Substitutions in a nanobody against a bacterial deaminase-reductase domain protein

The target is a bacterial bifunctional deaminase-reductase C-terminal domain-containing protein.

Target sequence: MAKLQVLIAMTLNGSVPARNDSLLQWIQNSNDGFPCWRDRHTRMLYPGYPLVDLICDKEQSAPSDIYLAEIYDDSSAELLRGLSLYHLIDEMVIFLLPVISSETVPVSKHISTDKWELVRTKTFKNGICRLTYRKTLQ

Starting nanobody, numbered sequentially along the chain: QVQLQESGGGLVQAGGSLRLSCAASGSVLSKSDITWYRQAPGKQREWVATMTKSGGAFYASSVEGRFTLSRDNAKNTVYLQMNSLKPEDTAVYYCNLFLRGKNYWGQGTQVTVSS

Folding the sequences together gives this model.
């Protein structure tokens, strides 16, 4: 079974960042941001990935396979909702932006109610906090 | 065993266009997702676009509106039309095929966009 990792850009009030936010651009382009995970993934998840297919594909994939989702906007937040509904997320990385957003697209409400263990933290001079959570075993 | 061959790379001026092709061996295109990745020197591999087995197309935000996927099932080939090219699009472009939990990779084709 493949491992499923989700990278989430989230404001202090639990929403997606503004589309042109310079901190979001840093998250998407910095070697300490989303790119830090891109070399190891074997399959990128996209909005609209059929969830029935995803469950089957994940099961058939090798334990060394890594499915990656990047959550930073409205359409990718819908992907997060689907992944969470079926408890498919094994590891979650939150990039917490030091802003309150007027955007109405909640991200935090779509994170599953599973128990999460904090396994790593890092802070950056631009005020971003990067938090790595692993799903607690079932 | 699926084999993939990319073609259509080259040198182009900024603002120009190229069309990349990814040809798959066998008649597997309708059962597979086809993904384009790119990698510039010294950078991590970047997802560009995916055409699903059902015919949907999805794009990275950096290329949306400029790049378009299409396919020709008779030729078992997926195309990436790249318009309004920028120097930051310079990379080796790789075709990936996903079928029943397995990834298959092509050798890559170089795209160079001069300013």
């Amino acid at each position: 079974m493949a491992k499923l990792q989700v990278l989430i850009a989230m404001t202090l009030n639990g929403s997606v960042p503004a589309r042109n936010d310079s901190l979001l651009q840093w998250i998407q382009n910095s070697n300490d941001g989303f790119p830090c995970w891109r070399d190891r993934h074997t399959r990128m998840l996209y909005p609209g990935y059929p969830l029935v297919d995803l469950i089957c594909d994940k099961e058939q994939s090798a334990p060394s396979d890594i499915y990656l989702a990047e959550i930073y906007d409205d359409s990718s937040a819908e992907l997060l909702r689907g992944l969470s509904l079926y408890h498919l997320i094994d590891e979650m990385v939150i990039f917490l932006l030091p802003v309150i957003s007027s955007e109405t697209v909640p991200v935090s409400k779509h994170i599953s109610t599973d128990k999460w263990e904090l396994v790593r933290t890092k802070t950056f001079k631009n005020g971003i906090c990067r938090l790595t959570y692993r799903k607690t075993l079932q | 065993q699926v084999q993939l061959q990319e073609s259509g790379g080259g040198l182009v001026q900024a603002g120009g266009s190229l069309r990349l092709s990814c040809a798959a061996s066998g008649s597997v295109l309708s059962k597979s997702d086809i993904t384009w990745y790119r990698q510039a020197p010294g950078k991590q591999r970047e997802w560009v676009a995916t055409m699903t087995k059902s015919g949907g197309a999805f794009y990275a935000s950096s290329v949306e509106g400029r790049f378009t996927l299409s396919r020709d099932n008779a030729k078992n080939t997926v195309y990436l039309q790249m318009n309004s090219l920028k120097p930051e699009d310079t990379a080796v472009y790789y075709c990936n095929l996903f079928l029943r939990g397995k990834n298959y990779w092509g050798q890559g084709t170089q795209v160079t966009v001069s300013s």

All structures and binding outcomes described here come from computation, and none has been measured.

1. The first variant changes G to D at position 101, in CDR3 of the starting nanobody, and predicted affinity falls sharply. G101 only grazes the target's D57, Q60, S61 and D65, and with aspartate in its place the complex can no longer be modelled with confidence. That leaves no new contacts to read, but a carboxylate here would lie near the acidic D57 and D65, so charge repulsion is a reasonable inference. The starting design remains the baseline.

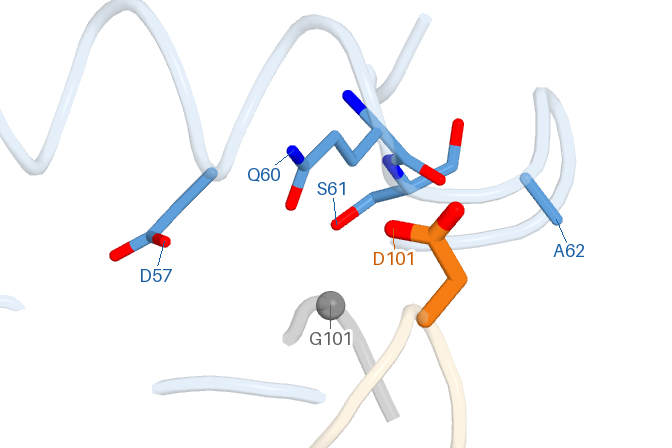
G to D at position 101, laid onto the earlier design's pose near the target's D57, Q60, S61 and A62, with the old side chain gray, the new one orange and target residues blue. Dashes in these pictures mark polar contacts in a single prediction; a bond that most other predictions lack is treated as absent in the text.

2. Two substitutions come together in CDR2, T to I at position 50 and T to A at position 52, and the pair is predicted to stabilize the complex. Both threonines rest against the target's Y46. I50 and A52 keep that contact, I50 also reaches the target's M44, and the nanobody's D33 now lies against Y46 too. Trading hydroxyl-bearing side chains for purely nonpolar ones plausibly suits a patch made of a methionine and an aromatic ring, although this variant cannot divide the credit between the positions. Both substitutions enter the baseline.

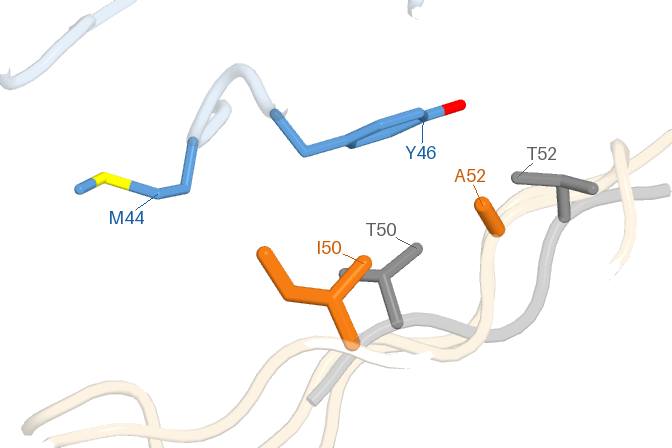
T to I at position 50 and T to A at position 52, with the target's M44 and Y46.

3. Changing F to W at position 98, in CDR3, is computed to be unfavorable. F98 sits against the target's R43 and D57. The larger indole stays on R43, exchanges D57 for Y67 and makes a hydrogen bond to the target's Y49. Elsewhere, the nanobody's W47 gains a hydrogen bond to the target's E70, while the backbone of G101 loses its bond to the target's S61. The new contacts look reasonable, so the cost may lie in how the rest of this CDR3 accommodates the ring. The baseline keeps F98.

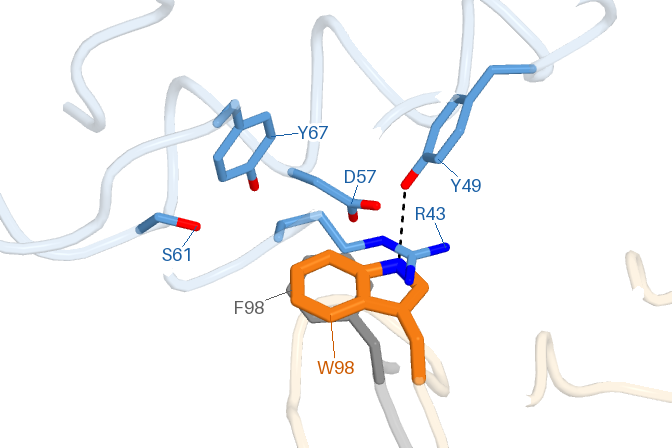
F to W at position 98, with the target's R43, Y49, D57, S61 and Y67.

4. With K to N at position 53, in CDR2, the result is a predicted loss. K53 lies along the target's D53 and forms a salt bridge with it, whereas the shorter, neutral asparagine makes no lasting contact with the target. Two framework interactions appear, a hydrogen bond from the backbone of R45 to the target's D39 and a salt bridge from E46 to the target's R38, but they apparently do not make up for the missing ion pair. K53 stays.

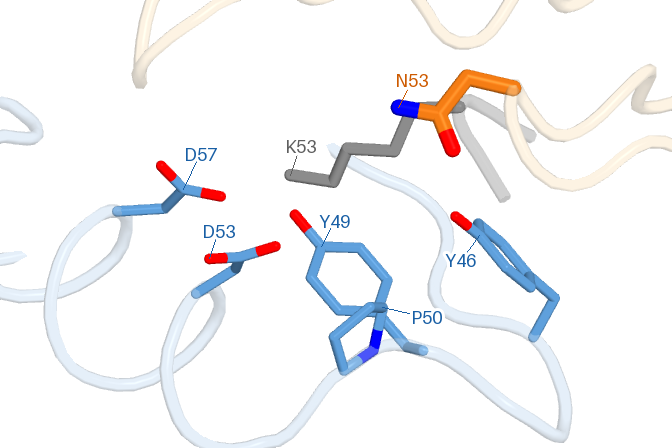
K to N at position 53, with the target's Y46, Y49, P50, D53 and D57.

5. At the same site, K to L at position 53 is predicted to destabilize the complex severely. Leucine offers some of lysine's aliphatic bulk without its charge, and it too finds no stable partner on the target. Since neither a polar nor a nonpolar neutral residue replaces K53, the likely requirement is a positive charge on a side chain long enough to reach the target's D53. The baseline is unchanged.

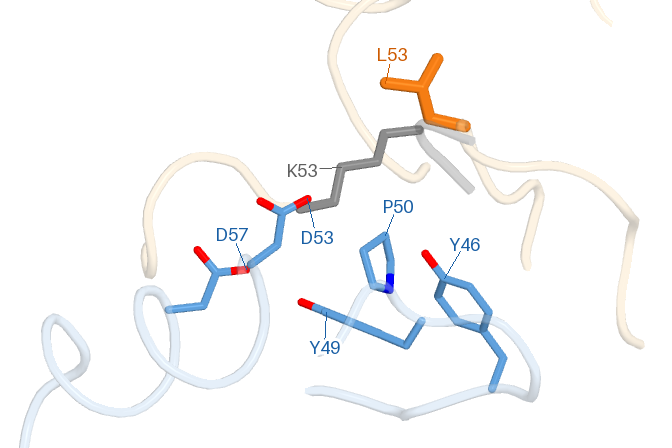
K to L at position 53, with the target's Y46, Y49, P50, D53 and D57.

6. The next variant changes G to V at position 101, and predicted affinity rises. The glycine's backbone hydrogen bond to the target's S61 gives way to side-chain contact with D57 and Q60, both in a target helix. Valine probably covers surface that glycine leaves open, and unlike aspartate it brings no negative charge up to D57. Its branched side chain may also restrain the loop. V101 joins I50 and A52 in the baseline.

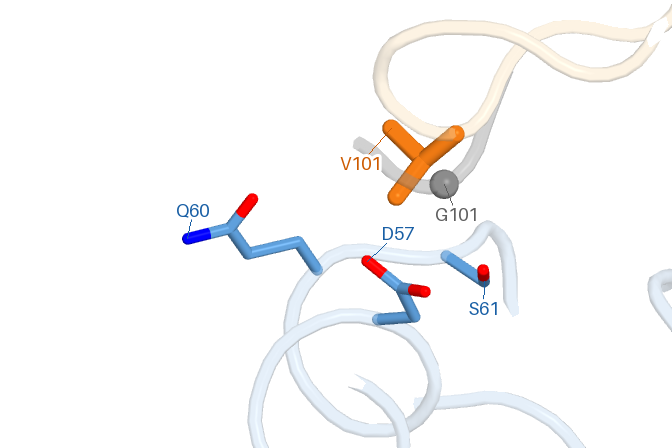
G to V at position 101, with the target's D57, Q60 and S61.

7. Pairing L to I at position 29, in CDR1, with F to H at position 58, in CDR2, leaves predicted affinity essentially unchanged. Neither residue at position 29 engages the target consistently. H58 lies against the target's Y46 and P47 just as F58 does, and adds a hydrogen bond to the backbone of P47. A flat aromatic ring seems able to do this job even when it is more polar, though the two substitutions are not tested separately. Neither is carried forward.

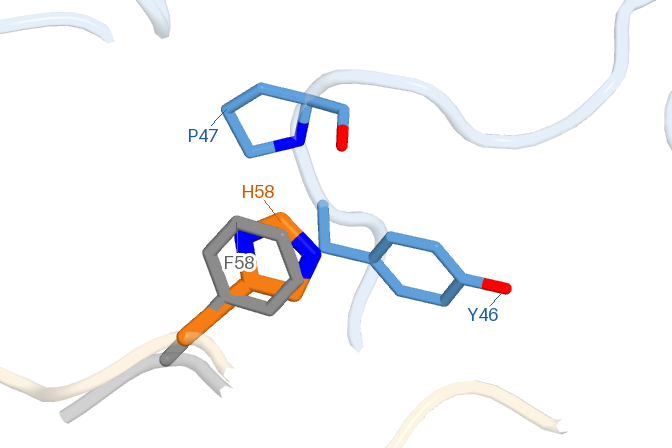
F to H at position 58, with the target's Y46 and P47.

8. Substituting F to R at position 98 is computed to be unfavorable. Arginine still lies against the target's R43 and adds a hydrogen bond to Y49, but it puts one positive charge close to another. The nanobody's D33 also loses its contact with R43, salt bridge included. There are gains, as the nanobody's S61 meets the target's Q28 and N29 and the backbone of R100 bonds to R43, yet repulsion and the broken ion pair probably outweigh them. The baseline again keeps F98.

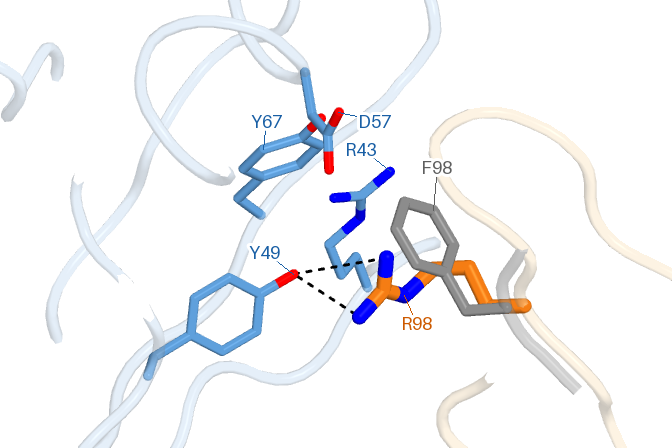
F to R at position 98, with the target's R43, Y49, D57 and Y67.

9. The substitution F to W at position 98 returns, now on the baseline containing V101, and gives a predicted gain. Here F98 touches only the target's R43, while W98 spreads across T42, R43 and D65 and forms a hydrogen bond to the backbone of T42. The nanobody's W47 settles against the target's E70, the backbone of R100 bonds to R43, and V101 extends to the target's S61, although D33 loses some close packing with R43. The only sequence difference from variant 3 is valine in place of glycine at position 101, so the predicted value of the tryptophan depends on that neighbor. Perhaps V101 shapes the loop so that the indole can sit toward T42 instead of Y49. W98 is carried into the baseline.

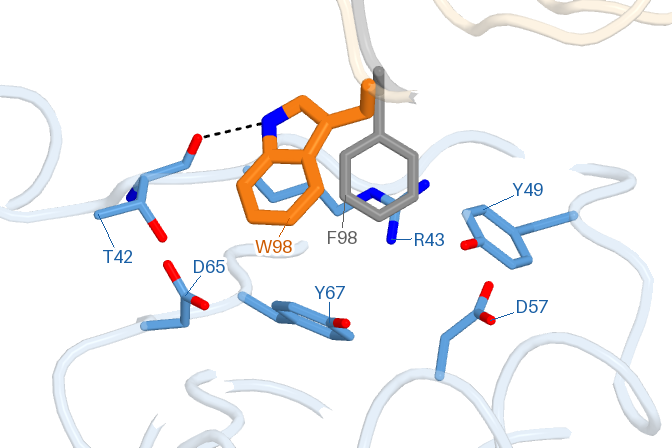
F to W at position 98, with the target's T42, R43, Y49, D57, D65 and Y67.

10. Going from W to S at position 98 produces a large predicted loss. Serine hardly reaches the target's R43 and gives up the indole's contacts with T42 and D65, including the backbone hydrogen bond. The effect spreads, with D33 losing its salt bridge to R43 and V101 slipping off the target's S61. This suggests that the large ring both fills space and holds neighboring interactions in register. The baseline retains W98.

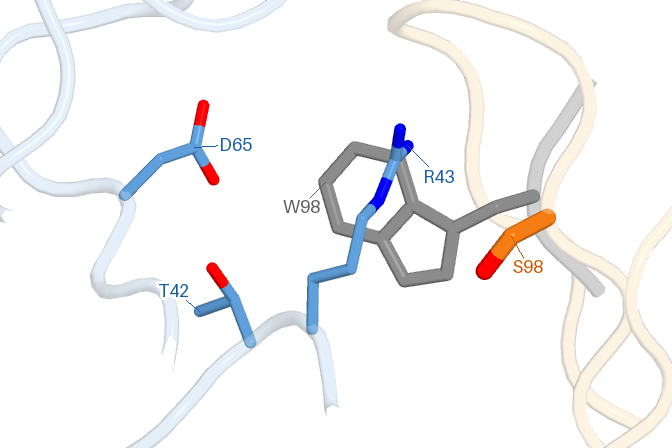
W to S at position 98, with the target's T42, R43 and D65.

11. In CDR1, D to N at position 33 is computed to be strongly unfavorable. D33 forms a salt bridge with the target's R43, and it also touches and hydrogen bonds to Y46. Asparagine, nearly identical in shape, preserves the interactions with Y46 but cannot make the salt bridge, and V101 loses contact with the target's S61 as well. So conservative a change points fairly directly to the negative charge as the important feature. D33 stays.

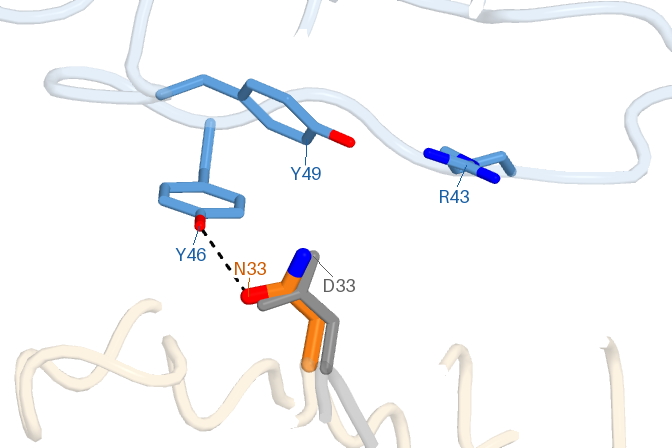
D to N at position 33, with the target's R43, Y46 and Y49.

12. When the baseline is changed from I to V at position 50, predicted affinity drops steeply. Valine, just one carbon smaller, still touches the target's Y46 but falls short of M44, much as the original threonine does. The framework residue W47 also loses its packing and hydrogen bond with the target's E70. The extra reach of isoleucine therefore seems to matter, beyond its being nonpolar, which hints that I50 contributes to the predicted gain in variant 2. I50 is retained.

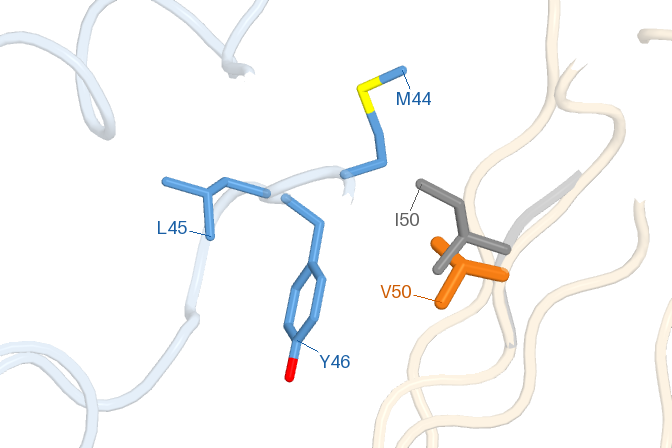
I to V at position 50, with the target's M44, L45 and Y46.

13. The variant with W to L at position 98 is predicted to destabilize the complex greatly. Leucine keeps contact with the target's R43, but it neither covers T42 and D65 nor has a side-chain hydrogen bond donor. The nanobody's N103 picks up a bond to the T42 backbone, while D33 loses its salt bridge and V101 parts from the target's Q60 and S61. Moderate hydrophobic bulk appears to be a poor stand-in for the broad, flat indole. W98 remains in the baseline.

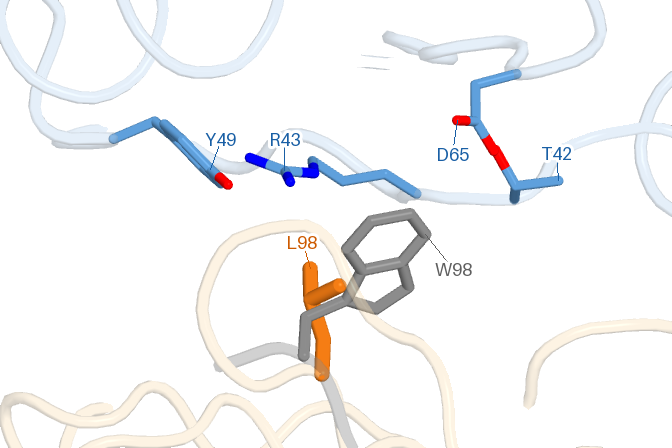
W to L at position 98, with the target's T42, R43, Y49 and D65.

14. For F to L at position 58, the predicted loss is large. F58 spans the target's Y46 and P47, whereas leucine touches only Y46, and the nanobody's W47 again comes away from the target's E70. Proline rings stack well against aromatic faces, which may be why histidine holds P47 in variant 7 and leucine does not. Ring shape looks more important here than hydrophobicity, and the baseline keeps F58.

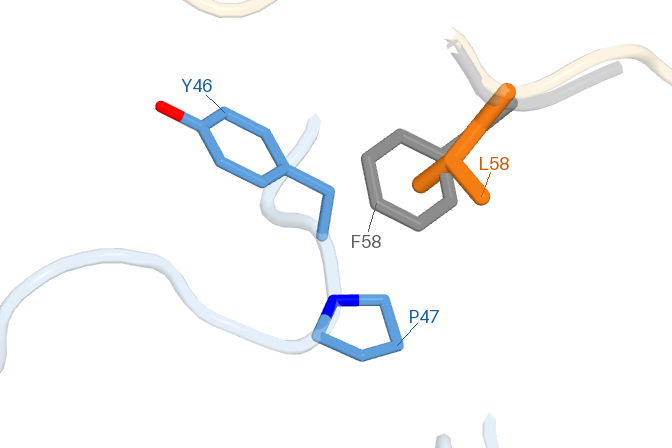
F to L at position 58, with the target's Y46 and P47.

15. Two CDR3 substitutions, W to R at position 98 and V to T at position 101, are together computed to be highly unfavorable. R98 bonds to the target's Y67, but it abandons T42 and D65 and again sets a positive charge beside R43. T101 keeps only the target's Q60, losing D57 and S61. New framework hydrogen bonds, from Q44 to the backbone of the target's C36 and from the nanobody's S61 to the target's Q28, do not rescue the variant. Arginine is a likely contributor given variant 8, but the share due to threonine is unknown. Neither substitution is kept.

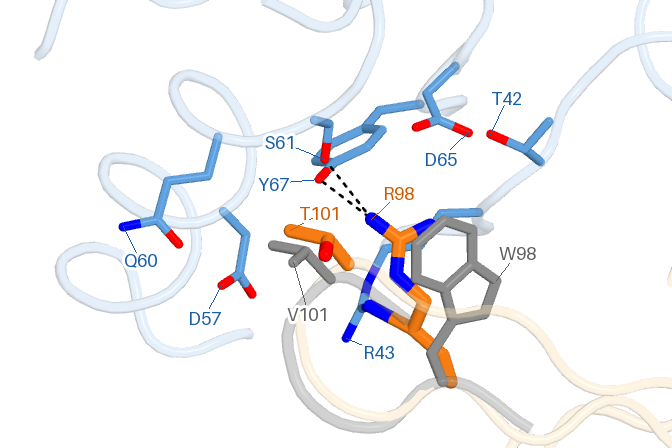
W to R at position 98 and V to T at position 101, with the target's T42, R43, D57, Q60, S61, D65 and Y67.

16. With D to P at position 33, predicted affinity falls a long way. Proline still rests against the target's Y46, but it can make neither the hydrogen bond to that residue nor the salt bridge to R43, and V101 loses contact with the target's D57. Proline may also distort the local backbone, although variant 11 suggests that removing the charge is costly enough by itself. The baseline holds on to D33.

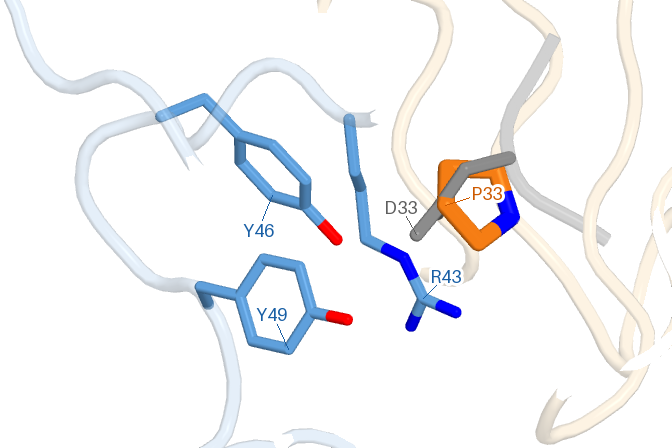
D to P at position 33, with the target's R43, Y46 and Y49.

17. Combining F to I at position 58 with R to N at position 100, in CDR3, is predicted to destabilize the complex substantially. I58, like leucine, keeps the target's Y46 and loses P47. R100 bonds to the target's R43 through its backbone, while N100 has no persistent contact. The nanobody's W47 leaves E70, and W98 loses its hydrogen bond to the T42 backbone, which N103 takes up. Added contacts of D33 with R43 and of W98 with the target's Y67 do not compensate. The pattern at position 58 echoes variant 14, but the two substitutions cannot be separated, and both are discarded.

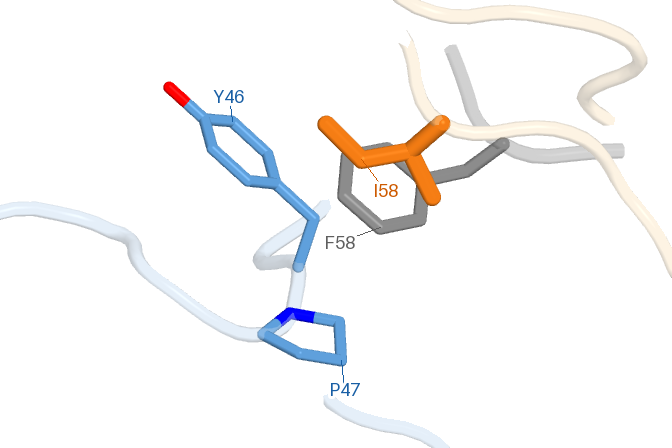
F to I at position 58, with the target's Y46 and P47.

The best design overall is variant 9, which differs from the start by T to I at position 50, T to A at position 52, F to W at position 98 and G to V at position 101. Its predicted affinity is far higher than that of the starting nanobody, and its interface is modelled with confidence.

Final sequence: QVQLQESGGGLVQAGGSLRLSCAASGSVLSKSDITWYRQAPGKQREWVAIMAKSGGAFYASSVEGRFTLSRDNAKNTVYLQMNSLKPEDTAVYYCNLWLRVKNYWGQGTQVTVSS

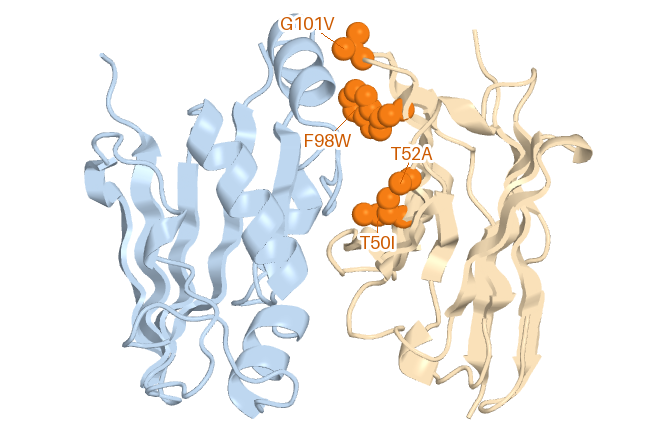
The whole final complex, with the target pale blue, the nanobody pale orange and the side chains that differ from the start shown as orange spheres.

The predictions favor a binder that grips the target's loop from H41 to P47 with well-fitted side chains and complementary charges. They favor aspartate at position 33 to pair with the target's R43, and lysine at position 53 to pair with the target's D53. Around the target's M44, Y46 and P47, they favor isoleucine at position 50, accompanied by alanine at 52, and an aromatic ring at 58, where histidine appears tolerated in place of phenylalanine. In CDR3 they favor valine at 101 against the target's D57, Q60 and S61 and, with that valine present, tryptophan at 98 across T42, R43 and D65. The framework also contributes in the model, with Y37 and R45 bonding to the target's H41, E46 pairing with R38, and W47 meeting R38, M44 and E70, though none of these nanobody positions is varied.

The predictions disfavor removing the charge at position 33 or 53, placing an acid at 101 or an arginine at 98, shortening the side chain at 50, and replacing the ring at 58 or 98 with an aliphatic or small residue. Several variants gain hydrogen bonds and still lose predicted affinity, so an extra bond is a poor trade for these ion pairs and closely packed side chains.